# Mutating a helical minibinder against a Thermosyntropha lipolytica beta-lactamase family protein

The target, a beta-lactamase enzyme family protein from Thermosyntropha lipolytica (possibly one domain of it): MISPSENMQGIMMIGFFIRPVLPRLYTLAVLLEQAGSGRIGLDEDYVLRAEDKYVQGTRVEGSGILKGMKPGKIYSYRELAYLMITASDNVAANIILDRIGFPIVNKNMLKYYFL

The starting minibinder, 67 residues long: DELRELRKALRLVSLARDFTDEVRRRGEEEGEPEKEEKARRNLRTLERLERAVRRRIARVERAEARQ

Here is the predicted structure of the unmutated complex.
Amino acid sequence: MISPSENMQGIMMIGFFIRPVLPRLYTLAVLLEQAGSGRIGLDEDYVLRAEDKYVQGTRVEGSGILKGMKPGKIYSYRELAYLMITASDNVAANIILDRIGFPIVNKNMLKYYFL
Amino acid sequence: DELRELRKALRLVSLARDFTDEVRRRGEEEGEPEKEEKARRNLRTLERLERAVRRRIARVERAEARQ
Repeated sequence: MISPSENMQGIMMIGFFIRPVLPRLYTLAVLLEQAGSGRIGLDEDYVLRAEDKYVQGTRVEGSGILKGMKPGKIYSYRELAYLMITASDNVAANIILDRIGFPIVNKNMLKYYFL
Repeated sequence: DELRELRKALRLVSLARDFTDEVRRRGEEEGEPEKEEKARRNLRTLERLERAVRRRIARVERAEARQ
């Protein structure tokens, strides 16, 4: 499996000056590619978990609504993508990154992807 | 090879652009100006990226044609 860092380098070398903004747009693009190939259902349900709000025990902070929602609420990946893009929802981004194969496993990655 | 990665990047930008334009239209239709404006800012970013990728593709294609 290609690491998130290696995959990001391949695309971001073209847009270095906007690197901090690109991670959410890149995450969106990869989700959509996998949905188009049938690996993910864009209307597939995801059940929000308490652990989705943390990376290595550090709370996923920032904008968005999912950090305040109770575990057990259900969202499609289409809705998660909408929240990621419109509300900069970092919990939604964390969920999507895990689903597409690039989980945030290190708290230092939070500032790379969400800030 | 570099052209393969650049063409993949162009496809990815196009996918993100289409989704973001749908988000823009939804914000306009639902009367959500903050969401609409955020989508417009993201579209401007994606358009700049698309142009940069296309320029790089053209440069690499010219260099390969000269072999």

The site is helical and largely hydrophobic. One stretch of the target contributes L22, L25, Y26, L28, A29 and L32, with acidic E33 at its end. A second supplies R78, A81, Y82, I85 and T86, and a third N108, M109, Y112 and Y113. The binder lays two helices against the target.

All structures and binding effects here are inferred by computation rather than observed. Mutations are always in the binder, and each mutant is made from and compared with the reference, the best design up to that point.

## R11N + L15V

Binder R11 grazes target E33, while L15 packs against target L32 and E33. Predicted binding is much weaker, and the starting design remains the reference. The mutant has no reliable pose. Valine is shorter than leucine and less comfortable in a helix, and asparagine gives up a charge near E33, so either could be responsible.

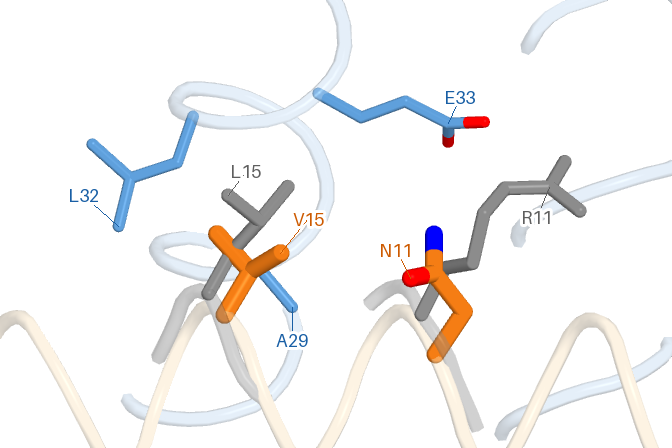
R11N and L15V near target A29, L32 and E33, with old side chains gray, new ones orange and target residues blue. Dashes in these pictures mark polar contacts in a single prediction; the text follows the consensus of the predictions, so the two can differ.

## L46F + L49M

On the binder's second helix, L46 rests on target L25 and L49 on target L22. The pair makes predicted binding far weaker and is dropped. No convincing complex forms in the model. Both replacements are hydrophobic, which suggests that shape matters here as well.

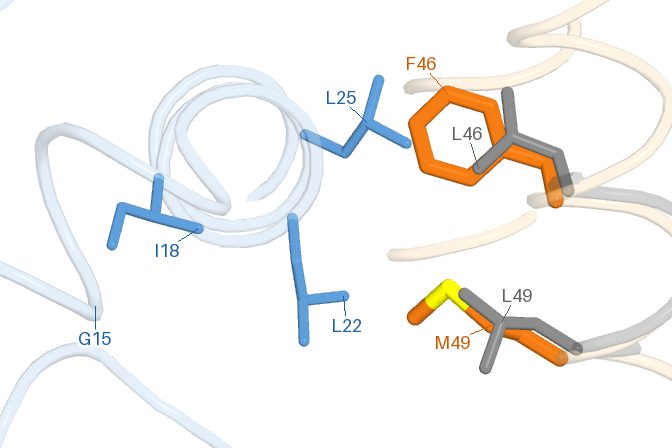
L46F and L49M with target G15, I18, L22 and L25.

## L15F + A16Q

Binder L15 lies on target L32 and E33, and its neighbor A16 on target A29. Predicted binding becomes much weaker, so neither mutation is kept. The placement is uncertain, but two larger side chains may crowd a spot where the helices approach closely.

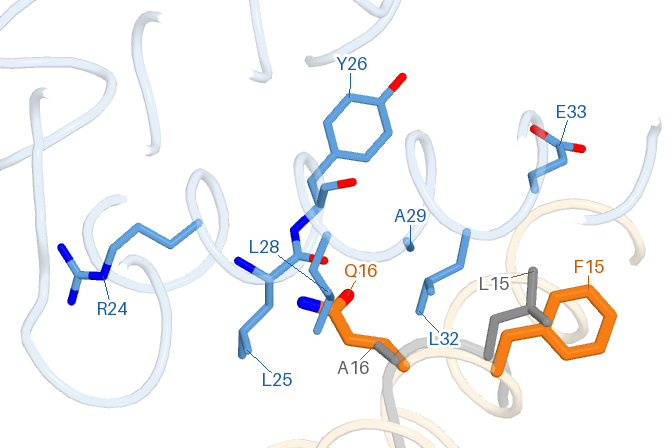
L15F and A16Q, overlaid on the reference pose, near target L25, L28, A29, L32 and E33.

## E2A + F19Q

Binder E2 has no lasting target contact, whereas F19 sits among target L28, L32 and A81. This mutant is set aside with far weaker predicted binding and no dependable pose. The likelier cause is the polar amide replacing a ring in a hydrophobic hollow, though F19Q is not tested alone.

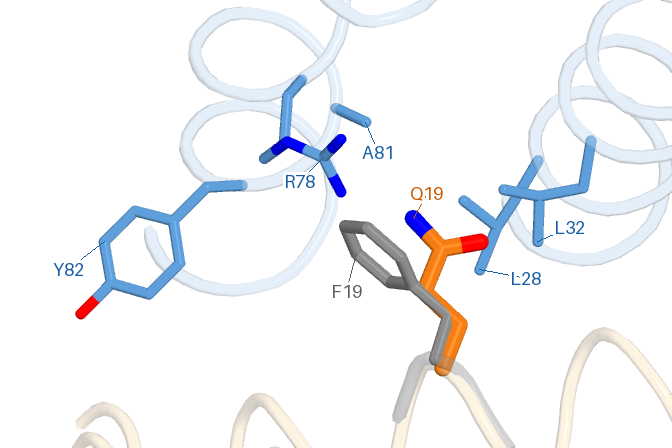
F19Q, overlaid on the reference pose, among target L28, L32, R78, A81 and Y82.

## T45W

Binder T45 packs against target L25, as do N42 and L46. With tryptophan here, predicted binding is much weaker, and threonine stays. The model cannot place the binder with confidence. An indole is probably too large for a leucine already surrounded by binder side chains.

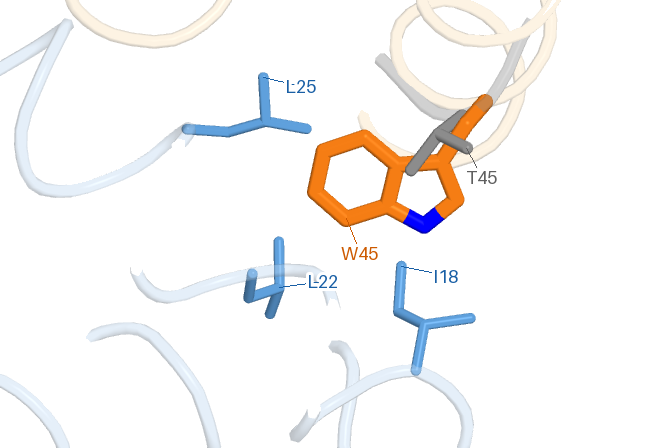
T45W, overlaid on the reference pose, beside target I18, L22 and L25.

## D1S + A52R

Neither the binder's N-terminal D1 nor A52, on its second helix, touches the target consistently. Predicted binding is stronger, and this mutant becomes the reference. S1 and R52 make no steady contacts either, so the interface does not explain the gain.

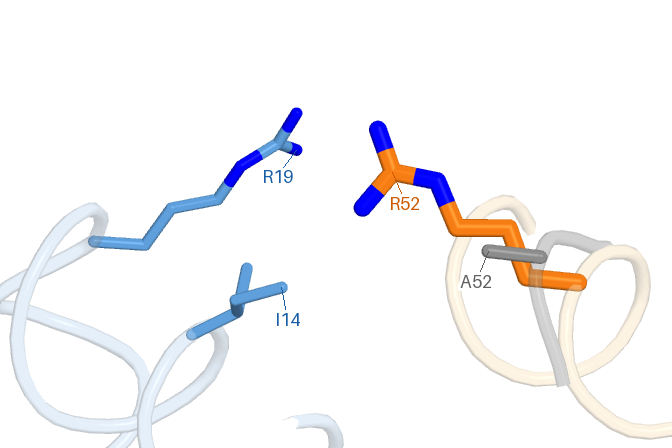
A52R with target I14 and R19.

## T20V

Binder T20 only brushes target L25 and L28. Valine gives much stronger predicted binding and is carried forward. V20 touches the same leucines just as lightly, and binder A16 loses its packing on target A29, so added contact is not the explanation. Swapping a hydroxyl for a methyl keeps the shape, and plausibly avoids the cost of shielding a polar group from water beside these leucines.

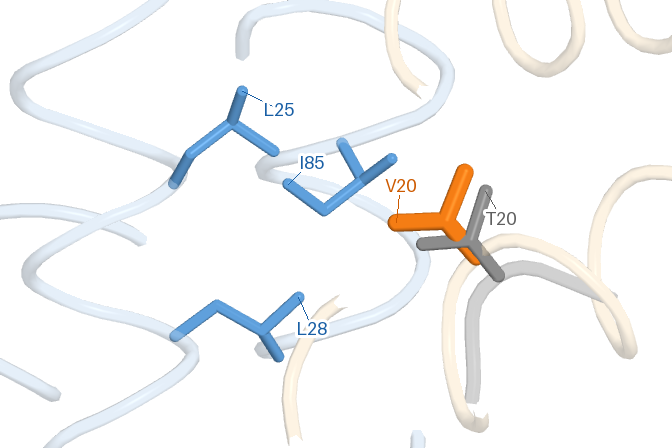
T20V near target L25, L28 and I85.

## L49M

In the current reference, binder L49 has no steady target contact. Methionine leaves predicted binding about the same and is not adopted. The pose shifts and M49 packs on target Y113 and F114, without net benefit. This tolerance points to L46F as the problem in the earlier pair, although the reference has since changed.

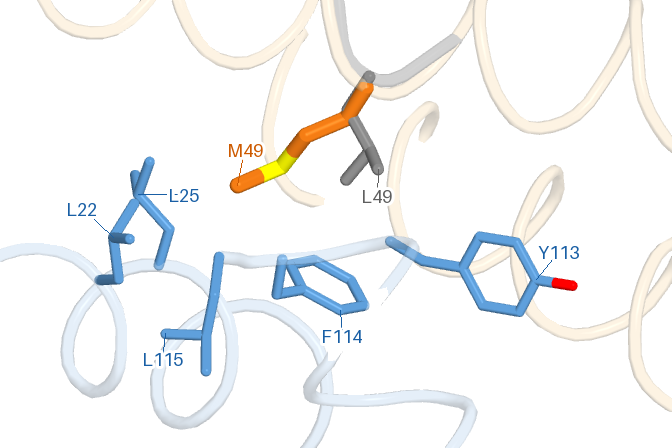
L49M near target L22, L25, Y113, F114 and L115, with the old binder overlaid on the new pose.

## K38H

Binder K38 packs on target T86 and hydrogen-bonds to target S88. Predicted binding is weaker with histidine, so the reference stands. H38 still lies on T86, but its hydrogen bond goes to the backbone of target I85. The rigid ring may fit less well, and the new bond evidently does not compensate.

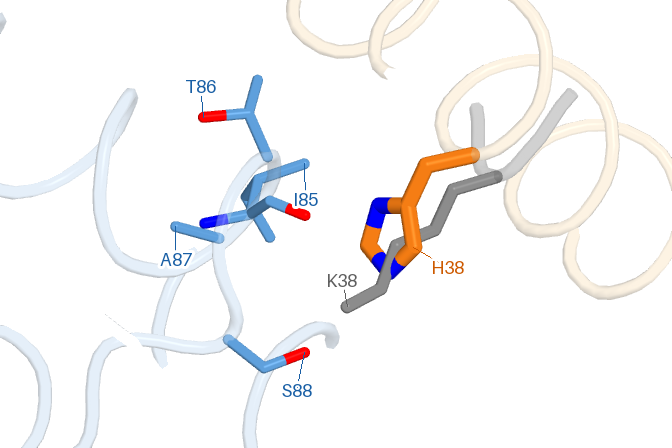
K38H beside target I85, T86, A87 and S88.

## L15S

Binder L15, which covers target L32 and E33, is now mutated alone. Serine makes predicted binding far weaker and is discarded. S15 reaches only L32, and the pose shifts so that binder A16 meets target L28 and A29. Together with the valine and phenylalanine mutants, this suggests that leucine's particular size and shape suit the position.

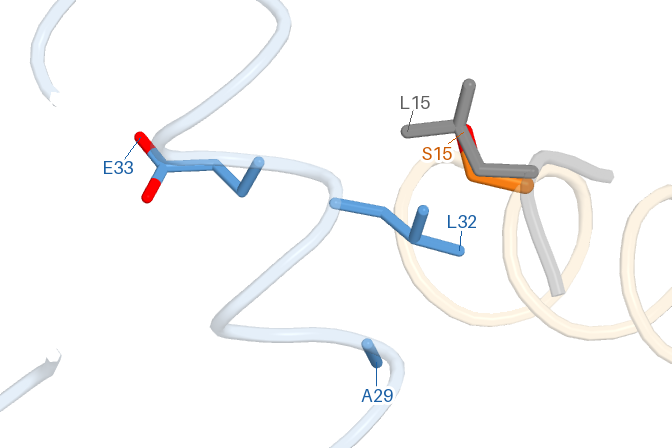
L15S with target A29, L32 and E33.

## E5D + V23F + R26K

Binder E5 makes no steady contact, while V23 and R26 both lean on target Y82. The outcome is much weaker predicted binding, and the reference is unchanged. With no trustworthy pose, the cause is open, but a bulky ring and a lost guanidinium could both disturb packing around the tyrosine.

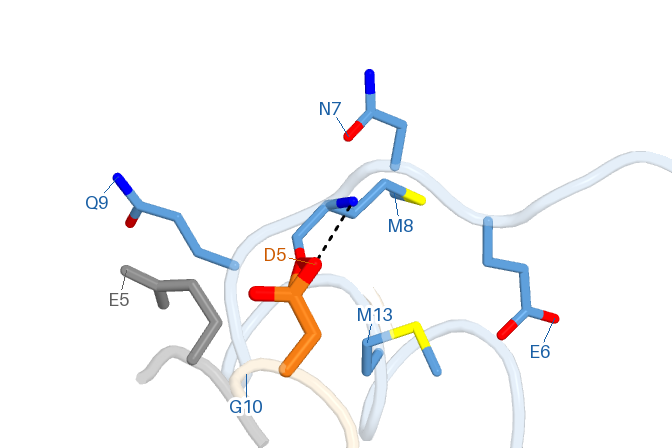
E5D near target E6, N7, M8, Q9, G10 and M13.

## K8R + K38I + V53L

Binder K8 grazes target E33, K38 contacts target T86 and S88, and V53 has no steady partner. Together these mutations give stronger predicted binding and a new reference. R8 forms a salt bridge with E33, I38 keeps the T86 packing without the S88 hydrogen bond, and L53 remains without a partner. As the pose shifts, binder L12 gains target Y26 and binder K35 regains target Y82. Arginine's reach toward the carboxylate is an appealing explanation, but no mutation is isolated.

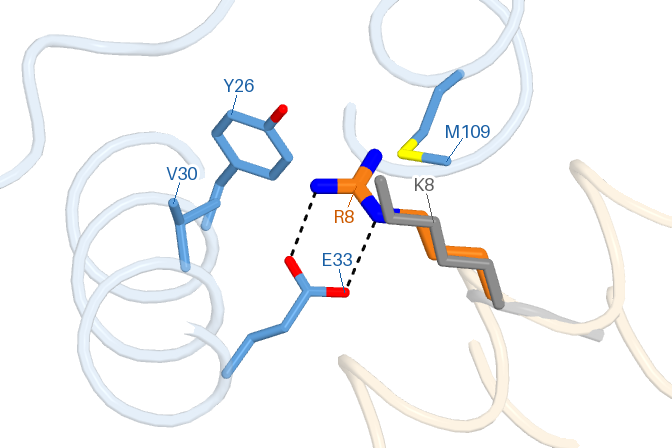
K8R near target Y26, V30, E33 and M109, with the old binder overlaid on the new pose.

## L12I + F19Q

Binder L12 packs on target Y26, A29 and E33, and F19 now touches target Y82 as well as L28, L32 and A81. Predicted binding is far weaker, and the pair is rejected. As with the earlier F19Q mutant, no reliable pose emerges. That repetition implicates the glutamine and leaves the effect of isoleucine unknown.

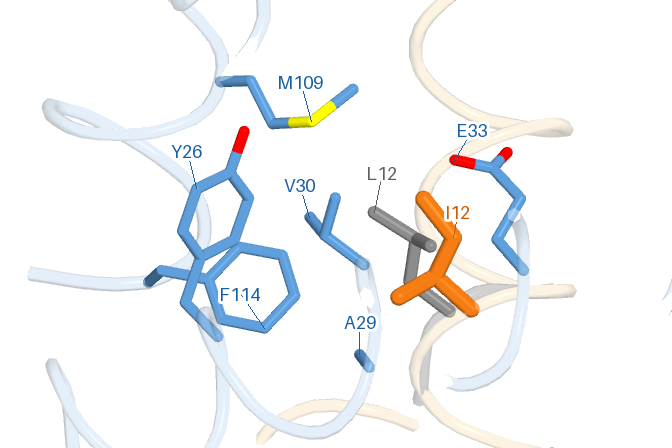
L12I, overlaid on the reference pose, near target Y26, A29, V30, E33, M109 and F114.

## E5D + I38L

Binder E5 lightly touches target N108 and M109, and I38 rests on target T86. Weaker predicted binding keeps this mutant from replacing the reference. D5 brushes target M13 instead, L38 still packs on T86, and binder K35 loses target Y82. Either the shorter acid or the altered branching at position 38 could be nudging the helices.

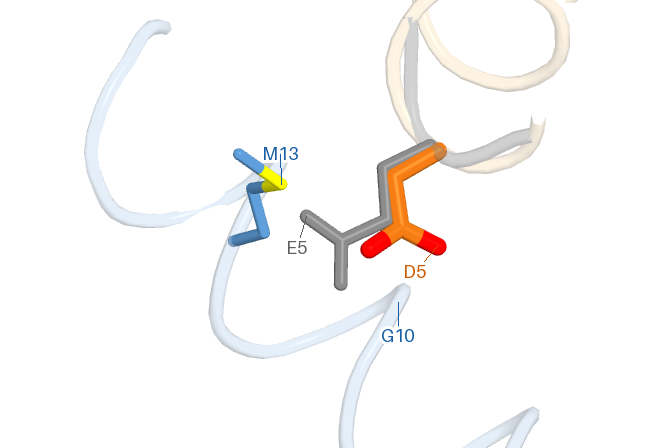
E5D near target G10 and M13, with the old binder overlaid on the new pose.

## R26E

Binder R26 packs against the ring of target Y82. Reversing its charge makes predicted binding weaker, and arginine is retained. E26 scarcely reaches the tyrosine, and binder K35 loses target T86. A long side chain ending in a flat, positive group probably suits the aromatic ring better than a shorter acid does.

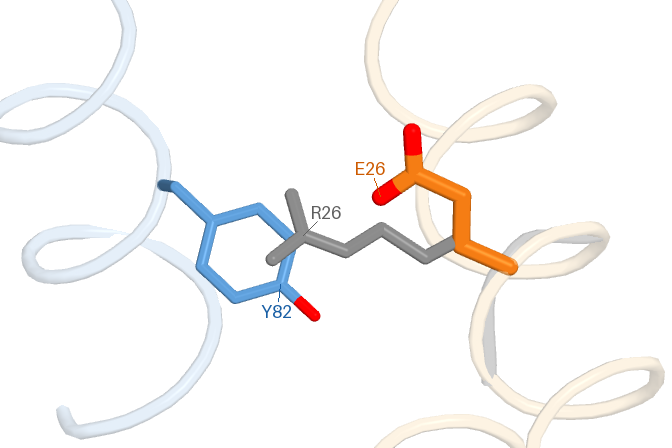
R26E beside target Y82, with the old binder overlaid on the new pose.

## R8Y + V23E

Binder R8 holds the salt bridge to target E33, and V23 lies on target Y82. Predicted binding turns out much weaker, so both stay as they were. Y8 merely grazes target Y26, while E23 packs on target R78 and Y82. In the shifted pose, binder L12 loses target A29 and E33, L15 trades E33 for A29, and binder R26 comes up against the like charge of R78. The lost salt bridge and the acid on a packing surface may both contribute.

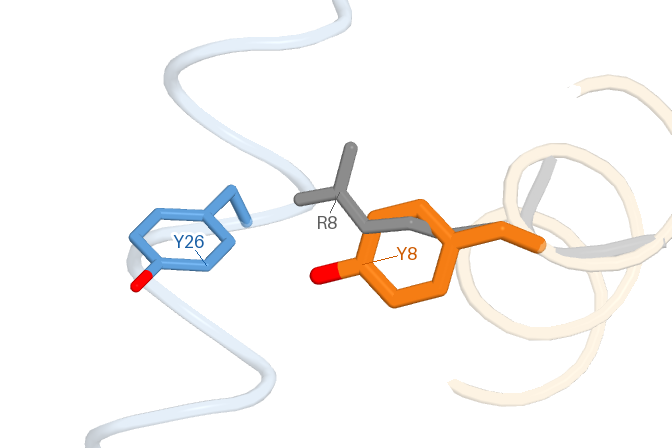
R8Y near target Y26, with the old binder overlaid on the new pose.

## F19W + L46D + L53I

Binder F19 fills the hollow lined by target L28, L32, A81 and Y82, L46 covers target L25, and L53 has no steady contact. This combination has far weaker predicted binding and goes no further. W19 loses Y82, D46 hardly touches L25, and I53 brushes target L115. An aspartate facing a leucine is a likely liability, and the larger ring may also fit poorly.

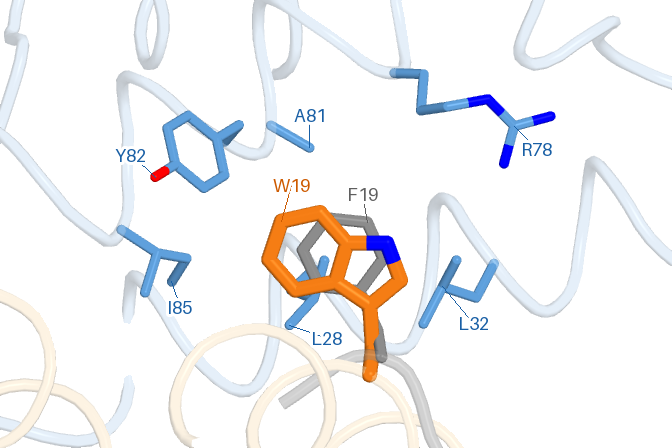
F19W among target L28, L32, R78, A81, Y82 and I85.

## F19L + E32K

Binder F19 occupies that same hollow, and E32, in the binder's loop, just touches target Y82. Predicted binding is much weaker, and the reference holds. The mutant cannot be placed reliably. Leucine may underfill the space left by the ring, though the charge reversal could also matter.

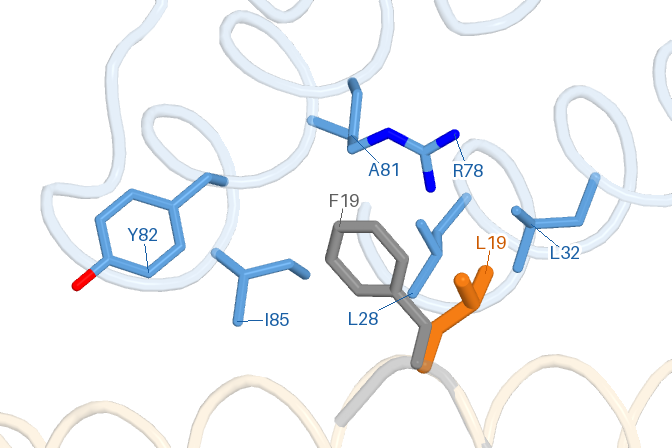
F19L, overlaid on the reference pose, among target L28, L32, R78, A81, Y82 and I85.

## E5V + A9S + L49Y

Binder E5 grazes target N108 and M109, A9 packs on M109, and L49 now packs on target Y113. Predicted binding is essentially unchanged, and the mutations are not carried forward. The pose shifts, and none of the new residues keeps a steady contact, suggesting that these peripheral contacts are dispensable.

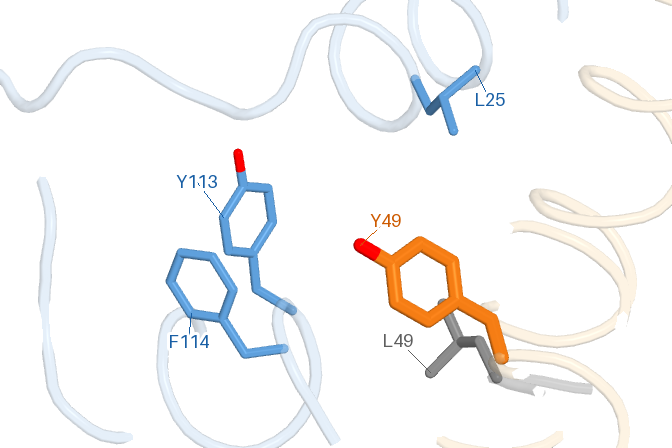
L49Y near target L25, Y113 and F114.

## The final design

The best design overall carries D1S + K8R + T20V + K38I + A52R + V53L: SELRELRRALRLVSLARDFVDEVRRRGEEEGEPEKEEIARRNLRTLERLERRLRRRIARVERAEARQ

Its predicted binding is much stronger than that of the starting design, and its interface is modelled with confidence. In this pose, binder R52 hydrogen-bonds to the backbone of target Y112, a contact it lacked when first introduced.

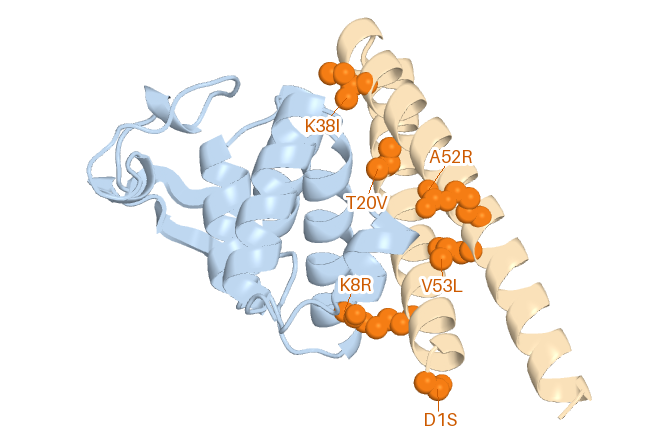
The final complex, with the target pale blue, the binder pale orange and side chains that differ from the start as orange spheres.

## What this target wants from a binder

The predictions favor a closely fitted hydrophobic face on the binder's first helix: L12 on target Y26 and A29, L15 on target L32 and E33, and F19 among target L28, L32, A81 and Y82. Every mutant altering position 15 or 19 has much weaker predicted binding, although F19 is never changed alone. At position 20, valine is strongly preferred to threonine beside target L25 and L28.

Around this core, the predictions favor binder V23 and R26 against target Y82, and R8 paired with target E33. On the second helix, they favor a compact residue at 45 and leucine at 46 over target L25. Isoleucine at 38 packs on target T86, though its benefit, like that of R8, is seen only in combination. Position 49 is comparatively tolerant.

The changes to avoid, on these predictions, are polar or charged groups in the hydrophobic patches, bulky rings where the packing is already close, and an acid at binder position 26.